A lysine projecting from one helix was the most distinctive residue of this site, its positive charge met by aspartates from both CDR1 and CDR2 of the starting nanobody. The target was a helix-turn-helix protein, possibly a single domain of a larger one.

Target sequence: MLNRALFKAELVKNGYTFKSMANEIGISERTFSTRVKTGDFGSSEIDIMVDRLHIKDPRPVFFAQLVT

Starting nanobody (VHH, 126 residues): QVQLQESGGGLVQAGGSLRLSCAASGGISSISDMAWFRQAPGKAREFAAGIDFEFDYTDYEDSVKGRFTISRDNAKNTMYLQMNSLKPEDTAVYYCAAGLRDINIPIFEMSAYAYWGKGTQVTVSS

Numbering runs sequentially along each chain, with no antibody scheme applied. All structures and effects described here were computed, and none was confirmed by experiment.

That lysine was the target's Lys37, and its salt-bridge partners were the binder's Asp33 and Asp52. The rest of the site was largely helical, mixing basic residues (Arg4, Lys8, Arg30) with nonpolar ones (Phe7, Leu11, Phe18, Val36). CDR2 lay against the stretch around Phe18, while CDR3 reached the target's Arg4, Arg30 and Thr34. Each candidate was made from the current lead, meaning the best design up to that point, and compared with it. All mutations were in the binder.

With D33A, in CDR1, the modelled interface deteriorated sharply. Asp33 had formed a salt bridge with the target's Lys37, and the alanine version could not be placed on the target with confidence. A methyl group offers neither charge nor hydrogen bonding, so Asp52 alone was probably not enough to hold the lysine.

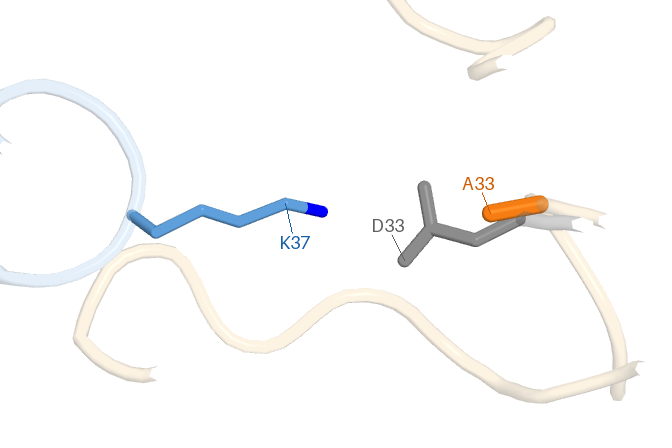
D33A laid onto the earlier design's pose near Lys37, with the old side chain in gray, the new one in orange and target residues in blue. Dashes in these pictures mark polar contacts in a single prediction; a bond that most other predictions lack is treated as absent in the text.

Y57L, in CDR2, underperformed badly in silico. The tyrosine had rested against the target's Phe18, Glu29 and Ser33, and no reliable complex emerged with leucine. Leucine is hydrophobic but shorter, with no flat ring or hydroxyl, which may have made it a poor match for this partly polar surface.

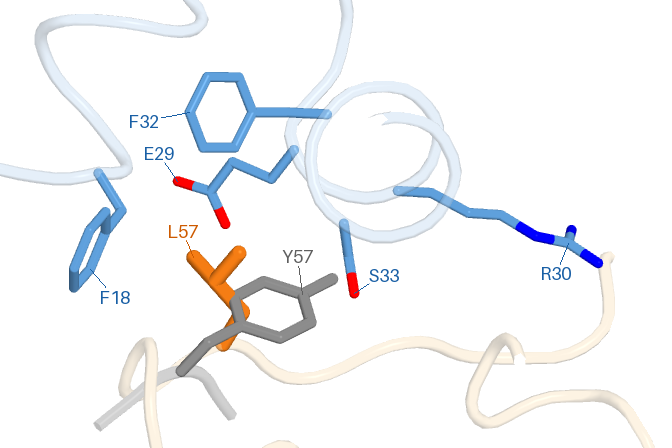
Y57L beside the target's Phe18, Glu29, Arg30, Phe32 and Ser33.

For Y57S with D59W, both in CDR2, the predicted effect was strongly negative. Serine removed the ring that had lain on the target's Phe18, and tryptophan replaced the carboxylate that had paired with its Arg30. The binding mode became uncertain, and either loss could have been responsible.

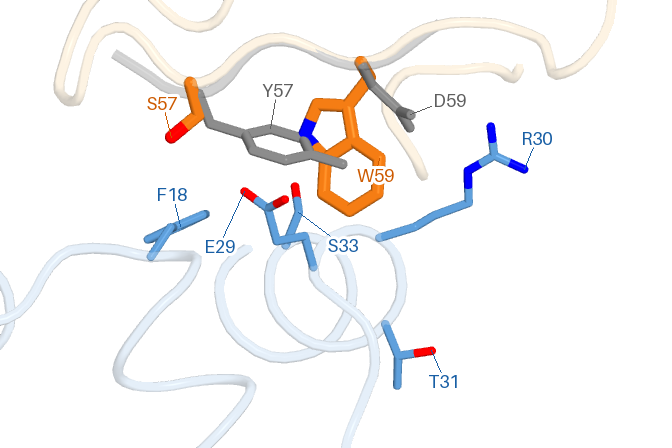
Y57S and D59W overlaid on the earlier pose, near the target's Phe18, Glu29, Arg30 and Ser33.

The CDR3 mutation F108T fell far short of the current lead in silico. Phe108 had packed against the target's Arg30, and without it the model found no convincing placement. An aromatic face can lie along an arginine's aliphatic stem or its charged end, a role that small, branched threonine presumably could not fill.

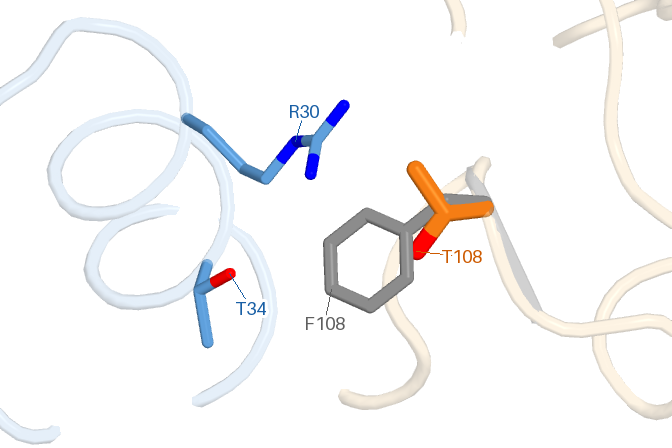
F108T on the earlier design's pose, with the target's Arg30 and Thr34.

F108R together with E109S also made the modelled interface deteriorate severely, leaving no trustworthy pose. Glu109, in CDR3, had made no consistent contact with the target, whereas the other mutation put a positive charge where a ring had met the target's Arg30. Repulsion was a plausible cause, though losing the ring or the nearby acid could also have mattered.

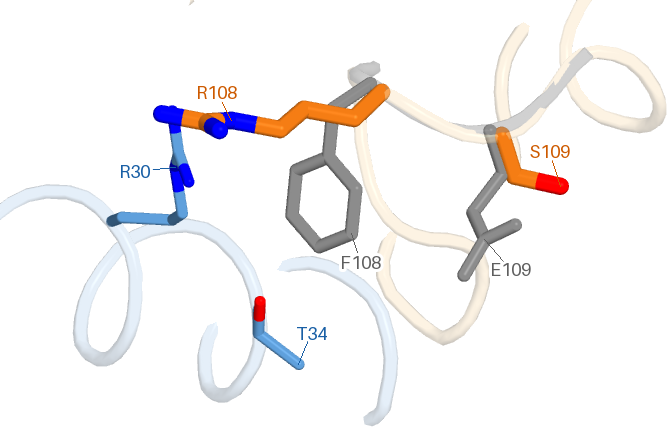
F108R and E109S set on the earlier pose beside the target's Arg30 and Thr34.

E54Y, in CDR2, had a large negative predicted effect. Glu54 had leaned on the target's Arg4 and hydrogen-bonded through its backbone to Lys8, and the tyrosine variant did not dock convincingly. A backbone bond can in principle survive a mutation, so the likelier problems were added bulk and the loss of negative charge between basic residues.

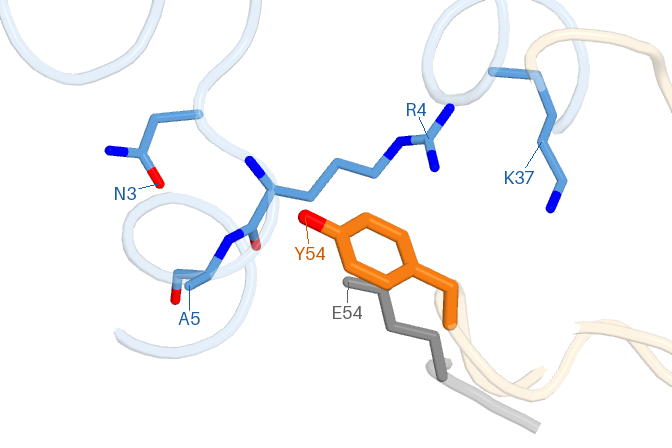
E54Y superimposed on the earlier pose, near the target's Asn3, Arg4, Ala5 and Lys37.

The Y57K candidate underperformed in silico by a wide margin. Lysine might in principle have paired with the target's Glu29, but no dependable arrangement replaced the tyrosine's packing on Phe18, Glu29 and Ser33. Taken with the leucine and serine results, this suggested that the position relied on a broad aromatic side chain.

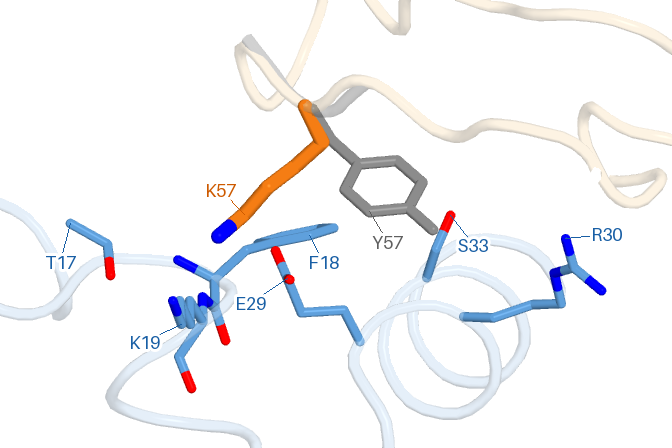
Y57K laid onto the earlier pose, with target residues including Phe18, Lys19, Glu29 and Arg30.

With N104Q, in CDR3, the modelled interface improved, and this candidate became the current lead. Asn104 had hydrogen-bonded to the target's Arg4, while Gln104 packed against Met1, in a loop at the start of the target chain. Glutamine keeps the amide and adds a methylene, and that extra reach may have been worth more than the original hydrogen bond.

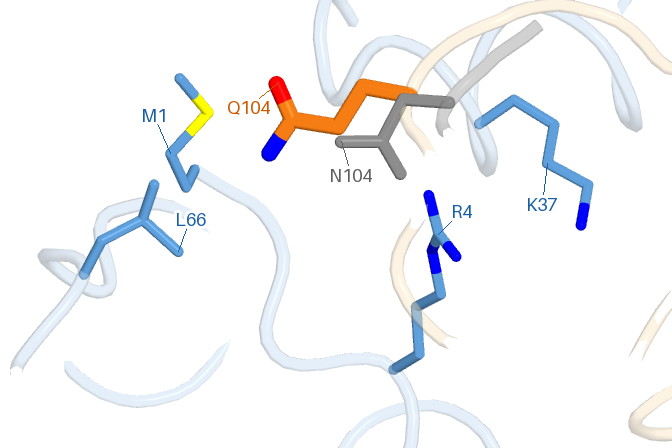
N104Q among the target's Met1, Arg4, Lys37 and Leu66.

F55I, in CDR2, was strongly negative in its predicted effect. In the current lead, Phe55 nestled among the target's Arg4, Phe7, Lys8, Phe18 and Val36, but with isoleucine the complex lost any well-defined geometry. Hydrophobicity alone seemed insufficient here, since a smaller, β-branched side chain cannot cover the same area as a ring.

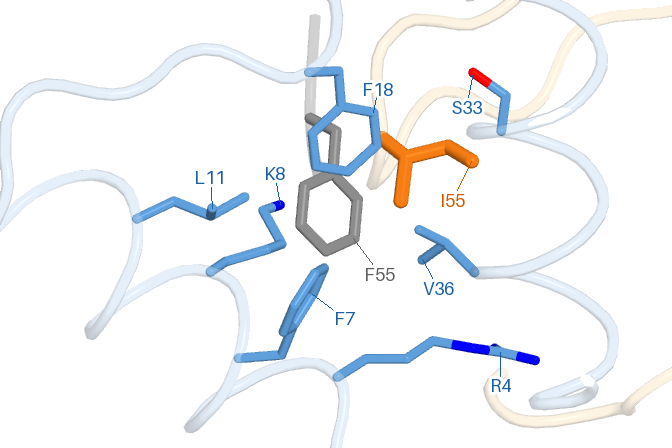
F55I surrounded by target residues including Arg4, Phe7, Lys8, Phe18 and Val36.

Pairing E54Q with F55E made the modelled interface deteriorate drastically, and no credible pose remained. The pair in effect moved a negative charge one position along CDR2, away from the spot by the target's Arg4 and Lys8 and into the patch around Phe7, Phe18 and Val36. Putting a carboxylate on that nonpolar surface was probably costly, although the mutations were not tested apart.

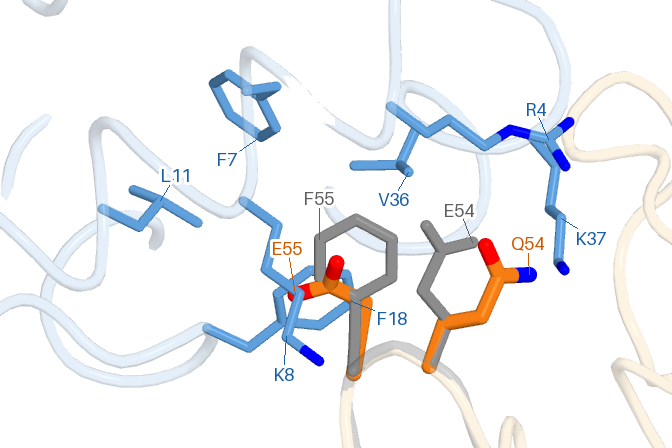
E54Q and F55E on the earlier pose, near the target's Arg4, Phe7, Lys8, Phe18 and Val36.

F55W outperformed the current lead in silico and took its place, with Gln104 retained. Tryptophan kept the packing on the target's Phe7, Lys8 and Phe18, gave up Arg4 and Val36, and reached Leu11. Nearby, the binder's Glu54 gained a salt bridge with Lys8, and its Tyr57 gained a hydrogen bond to the backbone of Arg30. The larger indole may have both filled the patch better and settled CDR2 into a position that suited its neighbours.

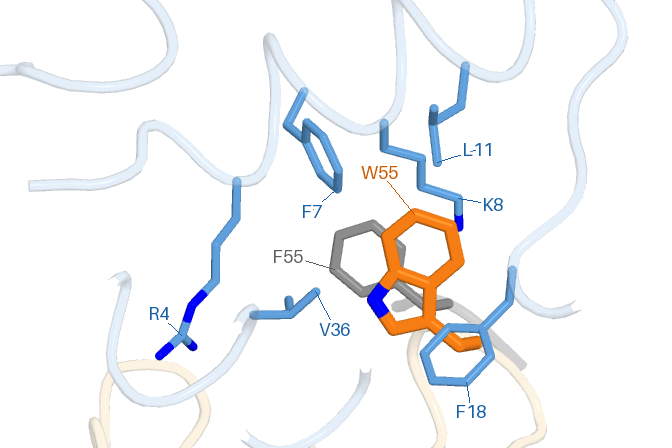
F55W with the target's Arg4, Phe7, Lys8, Leu11, Phe18 and Val36.

The CDR3 mutation I105N underperformed heavily in silico. Ile105 had only grazed the target's Lys37, yet the asparagine variant could not be positioned reliably. So slight a contact did not explain so large a change, and an effect on the loop's own shape was only a guess.

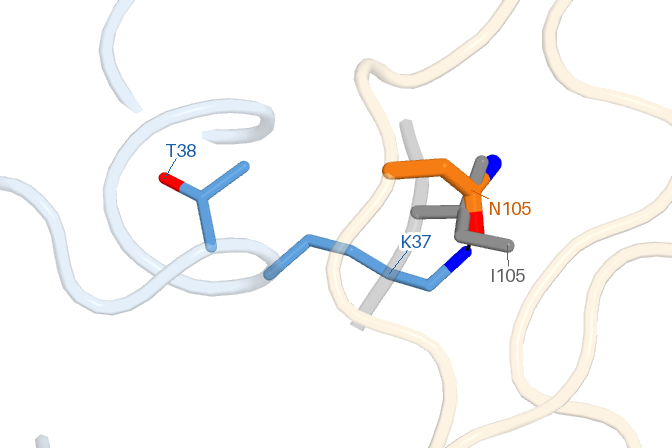
I105N next to the target's Lys37 and Thr38.

For D52E in CDR2 combined with F108V in CDR3, the predicted effect was severely negative, with no settled binding mode. Glutamate kept the charge that had paired with the target's Lys37 but carried it on a longer arm, while valine removed the ring from Arg30. Because F108T had done comparable harm alone, this result said little about whether glutamate was tolerated at position 52.

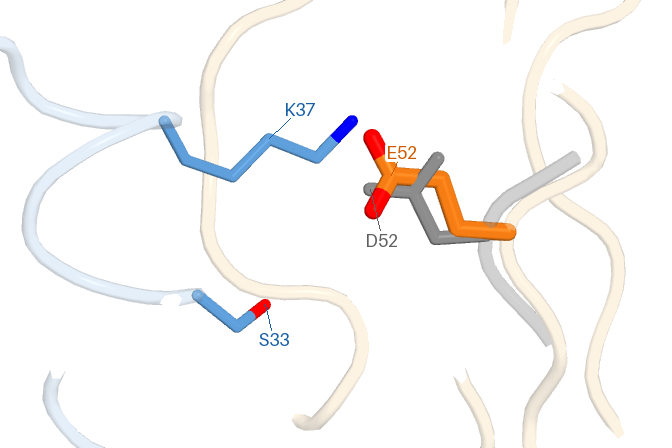
D52E laid onto the earlier pose beside the target's Ser33 and Lys37.

W55Y with R101W left the modelled interface much deteriorated. Tyr55 hydrogen-bonded to the backbone of the target's Arg4 and packed on Lys8, Phe18 and Val36, but no longer on Phe7 or Leu11. In CDR3, where Arg101 had lacked a regular partner, Trp101 bonded to Arg4 through its backbone. The binder's Glu54 switched its salt bridge from Lys8 to Arg4, and Tyr57 lost its bond to the Arg30 backbone. The new polar contacts apparently did not make up for what was lost, though the blame could not be assigned to either mutation.

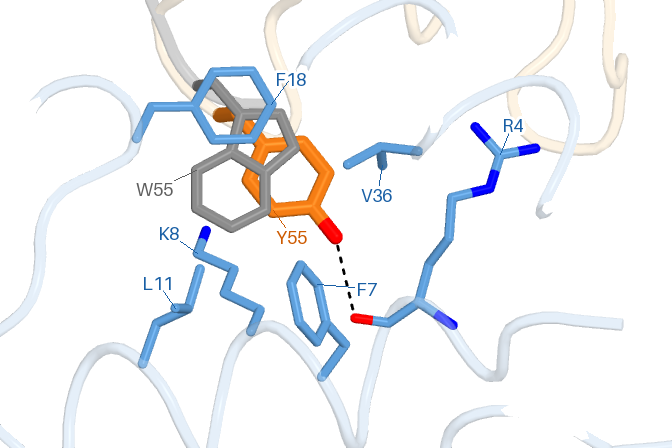
W55Y among the target's Arg4, Phe7, Lys8, Leu11, Phe18 and Val36.

I103H and I105E, made together in CDR3, had a positive predicted effect and joined Trp55 and Gln104 in the current lead. His103 kept the backbone hydrogen bond that Ile103 had made to the target's Arg4 and also packed against Lys37, as the binder's Ile107 now did too. Glu105, like the isoleucine before it, only brushed that lysine and formed no salt bridge. Closer packing around Lys37 may have helped, as may an extra acid near a basic surface, but neither mutation was isolated.

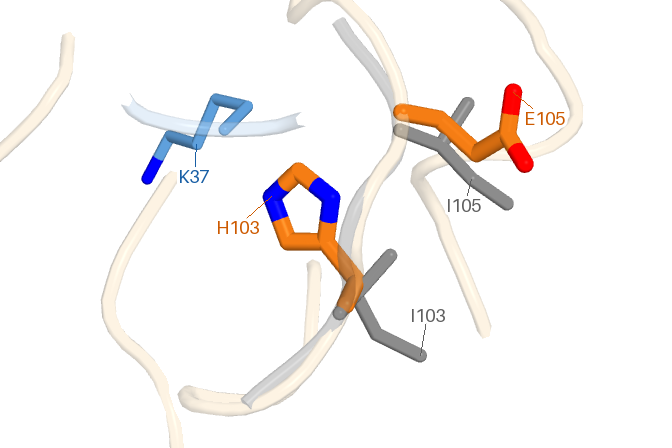
I103H and I105E beside the target's Lys37.

With W55I plus P106N, the modelled interface deteriorated greatly and the nanobody's placement became unreliable. The first mutation took the indole off the target's Phe7, Lys8, Leu11 and Phe18. The second replaced a CDR3 proline that had packed on Thr34 and may have stiffened the loop. Isoleucine at position 55 had already been damaging alone, so the proline's importance remained open.

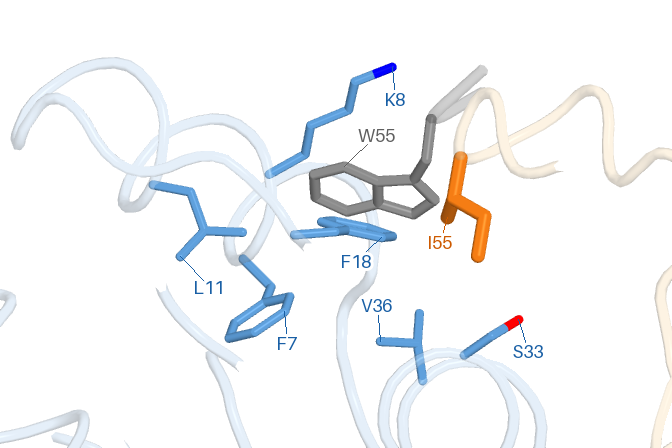
W55I with target residues including Phe7, Lys8, Leu11 and Phe18.

The reversion W55F underperformed the current lead in silico. Phenylalanine returned to the target's Arg4 and Val36 and kept Phe7, Lys8 and Phe18, but lost Leu11, while the binder's Glu54 lost both its packing and its salt bridge with Lys8. This mirrored F55W in a different background, supporting the idea that tryptophan helped partly by positioning its neighbour.

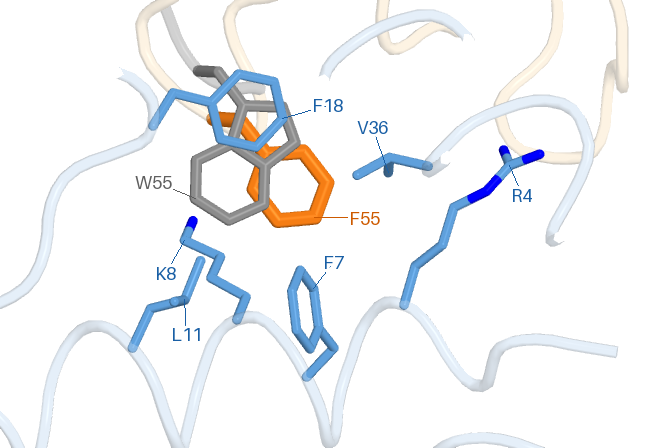
W55F against the target's Arg4, Phe7, Lys8, Leu11, Phe18 and Val36.

The predicted effect of W55Q with F108Q was deeply negative. Flexible polar amides replaced both the ring on the target's Phe7, Lys8, Leu11 and Phe18 and the ring on its Arg30, and no clear docking arrangement survived. That matched earlier losses of an aromatic group at either position, without showing which mattered more.

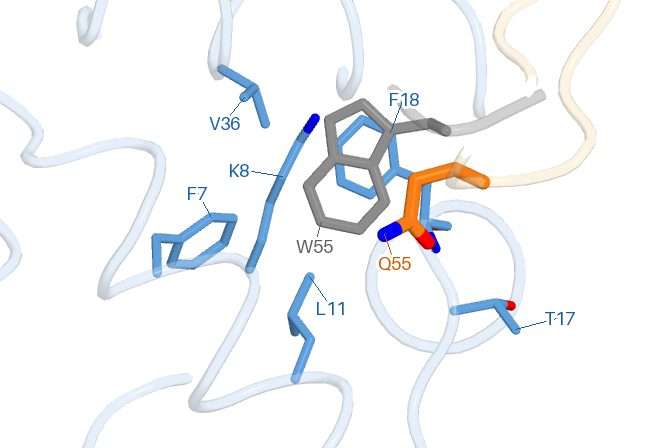
W55Q near target residues including Phe7, Lys8, Leu11 and Phe18.

With I107L, in CDR3, the modelled interface deteriorated. Ile107 had packed on the target's Lys37, whereas leucine made no lasting contact with the target. The two side chains are isomers, so the difference probably came from shape, with isoleucine's branch near the backbone better placed to meet the lysine.

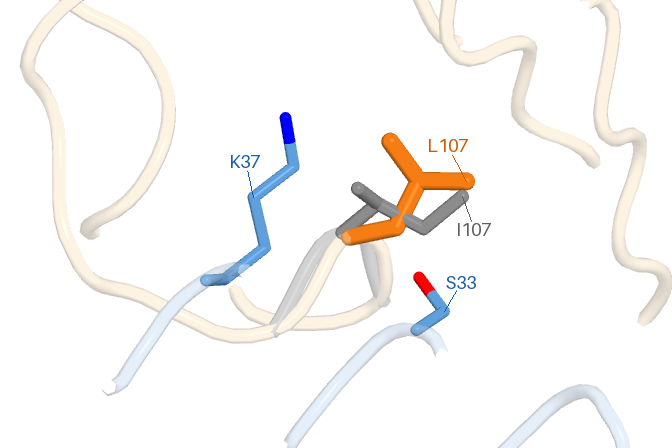
I107L beside the target's Ser33 and Lys37.

The best design overall carried F55W, I103H, N104Q and I105E. It far outperformed the starting nanobody in silico, and its interface was predicted with confidence.

Final sequence: QVQLQESGGGLVQAGGSLRLSCAASGGISSISDMAWFRQAPGKAREFAAGIDFEWDYTDYEDSVKGRFTISRDNAKNTMYLQMNSLKPEDTAVYYCAAGLRDHQEPIFEMSAYAYWGKGTQVTVSS

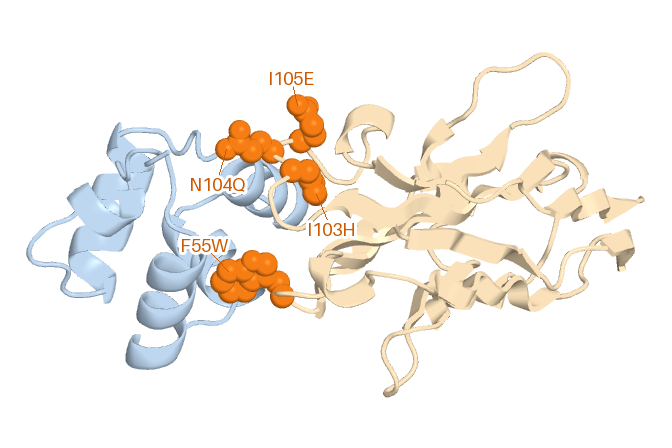
The whole final complex, with the target in pale blue, the binder in pale orange and the side chains that differ from the start as orange spheres.

For this target, the predictions favored a binder that met basic residues with acids and supplied aromatic rings at positions 55, 57 and 108. Tryptophan was the preferred residue at 55, covering the target's Phe7, Lys8, Leu11 and Phe18, with phenylalanine a workable second choice. Tyr57 suited the mixed surface of Phe18, Glu29 and Ser33, and Phe108 lay against Arg30.

Among the binder's acids, Asp33 at the target's Lys37 and Glu54 at Lys8 had the most direct support, since replacing either alone was very costly in the models. Asp52 at Lys37 and Asp59 at Arg30 also formed salt bridges, but were changed only alongside other residues. In CDR3, the predictions favored glutamine at 104 reaching the target's Met1, isoleucine at 107 against Lys37, and His103 with Glu105 as a pair. Pro106 on the target's Thr34 completed the interface, along with backbone hydrogen bonds from the binder's framework Tyr60 to Arg30 and from its Arg101 and His103 to Arg4.

The predictions argued against trading any of those aromatic rings for an aliphatic, small polar or charged side chain, and against removing the acids that faced the target's lysines. They also cautioned against assuming that a lightly touching position or a conservative swap was safe, as I105N and I107L showed.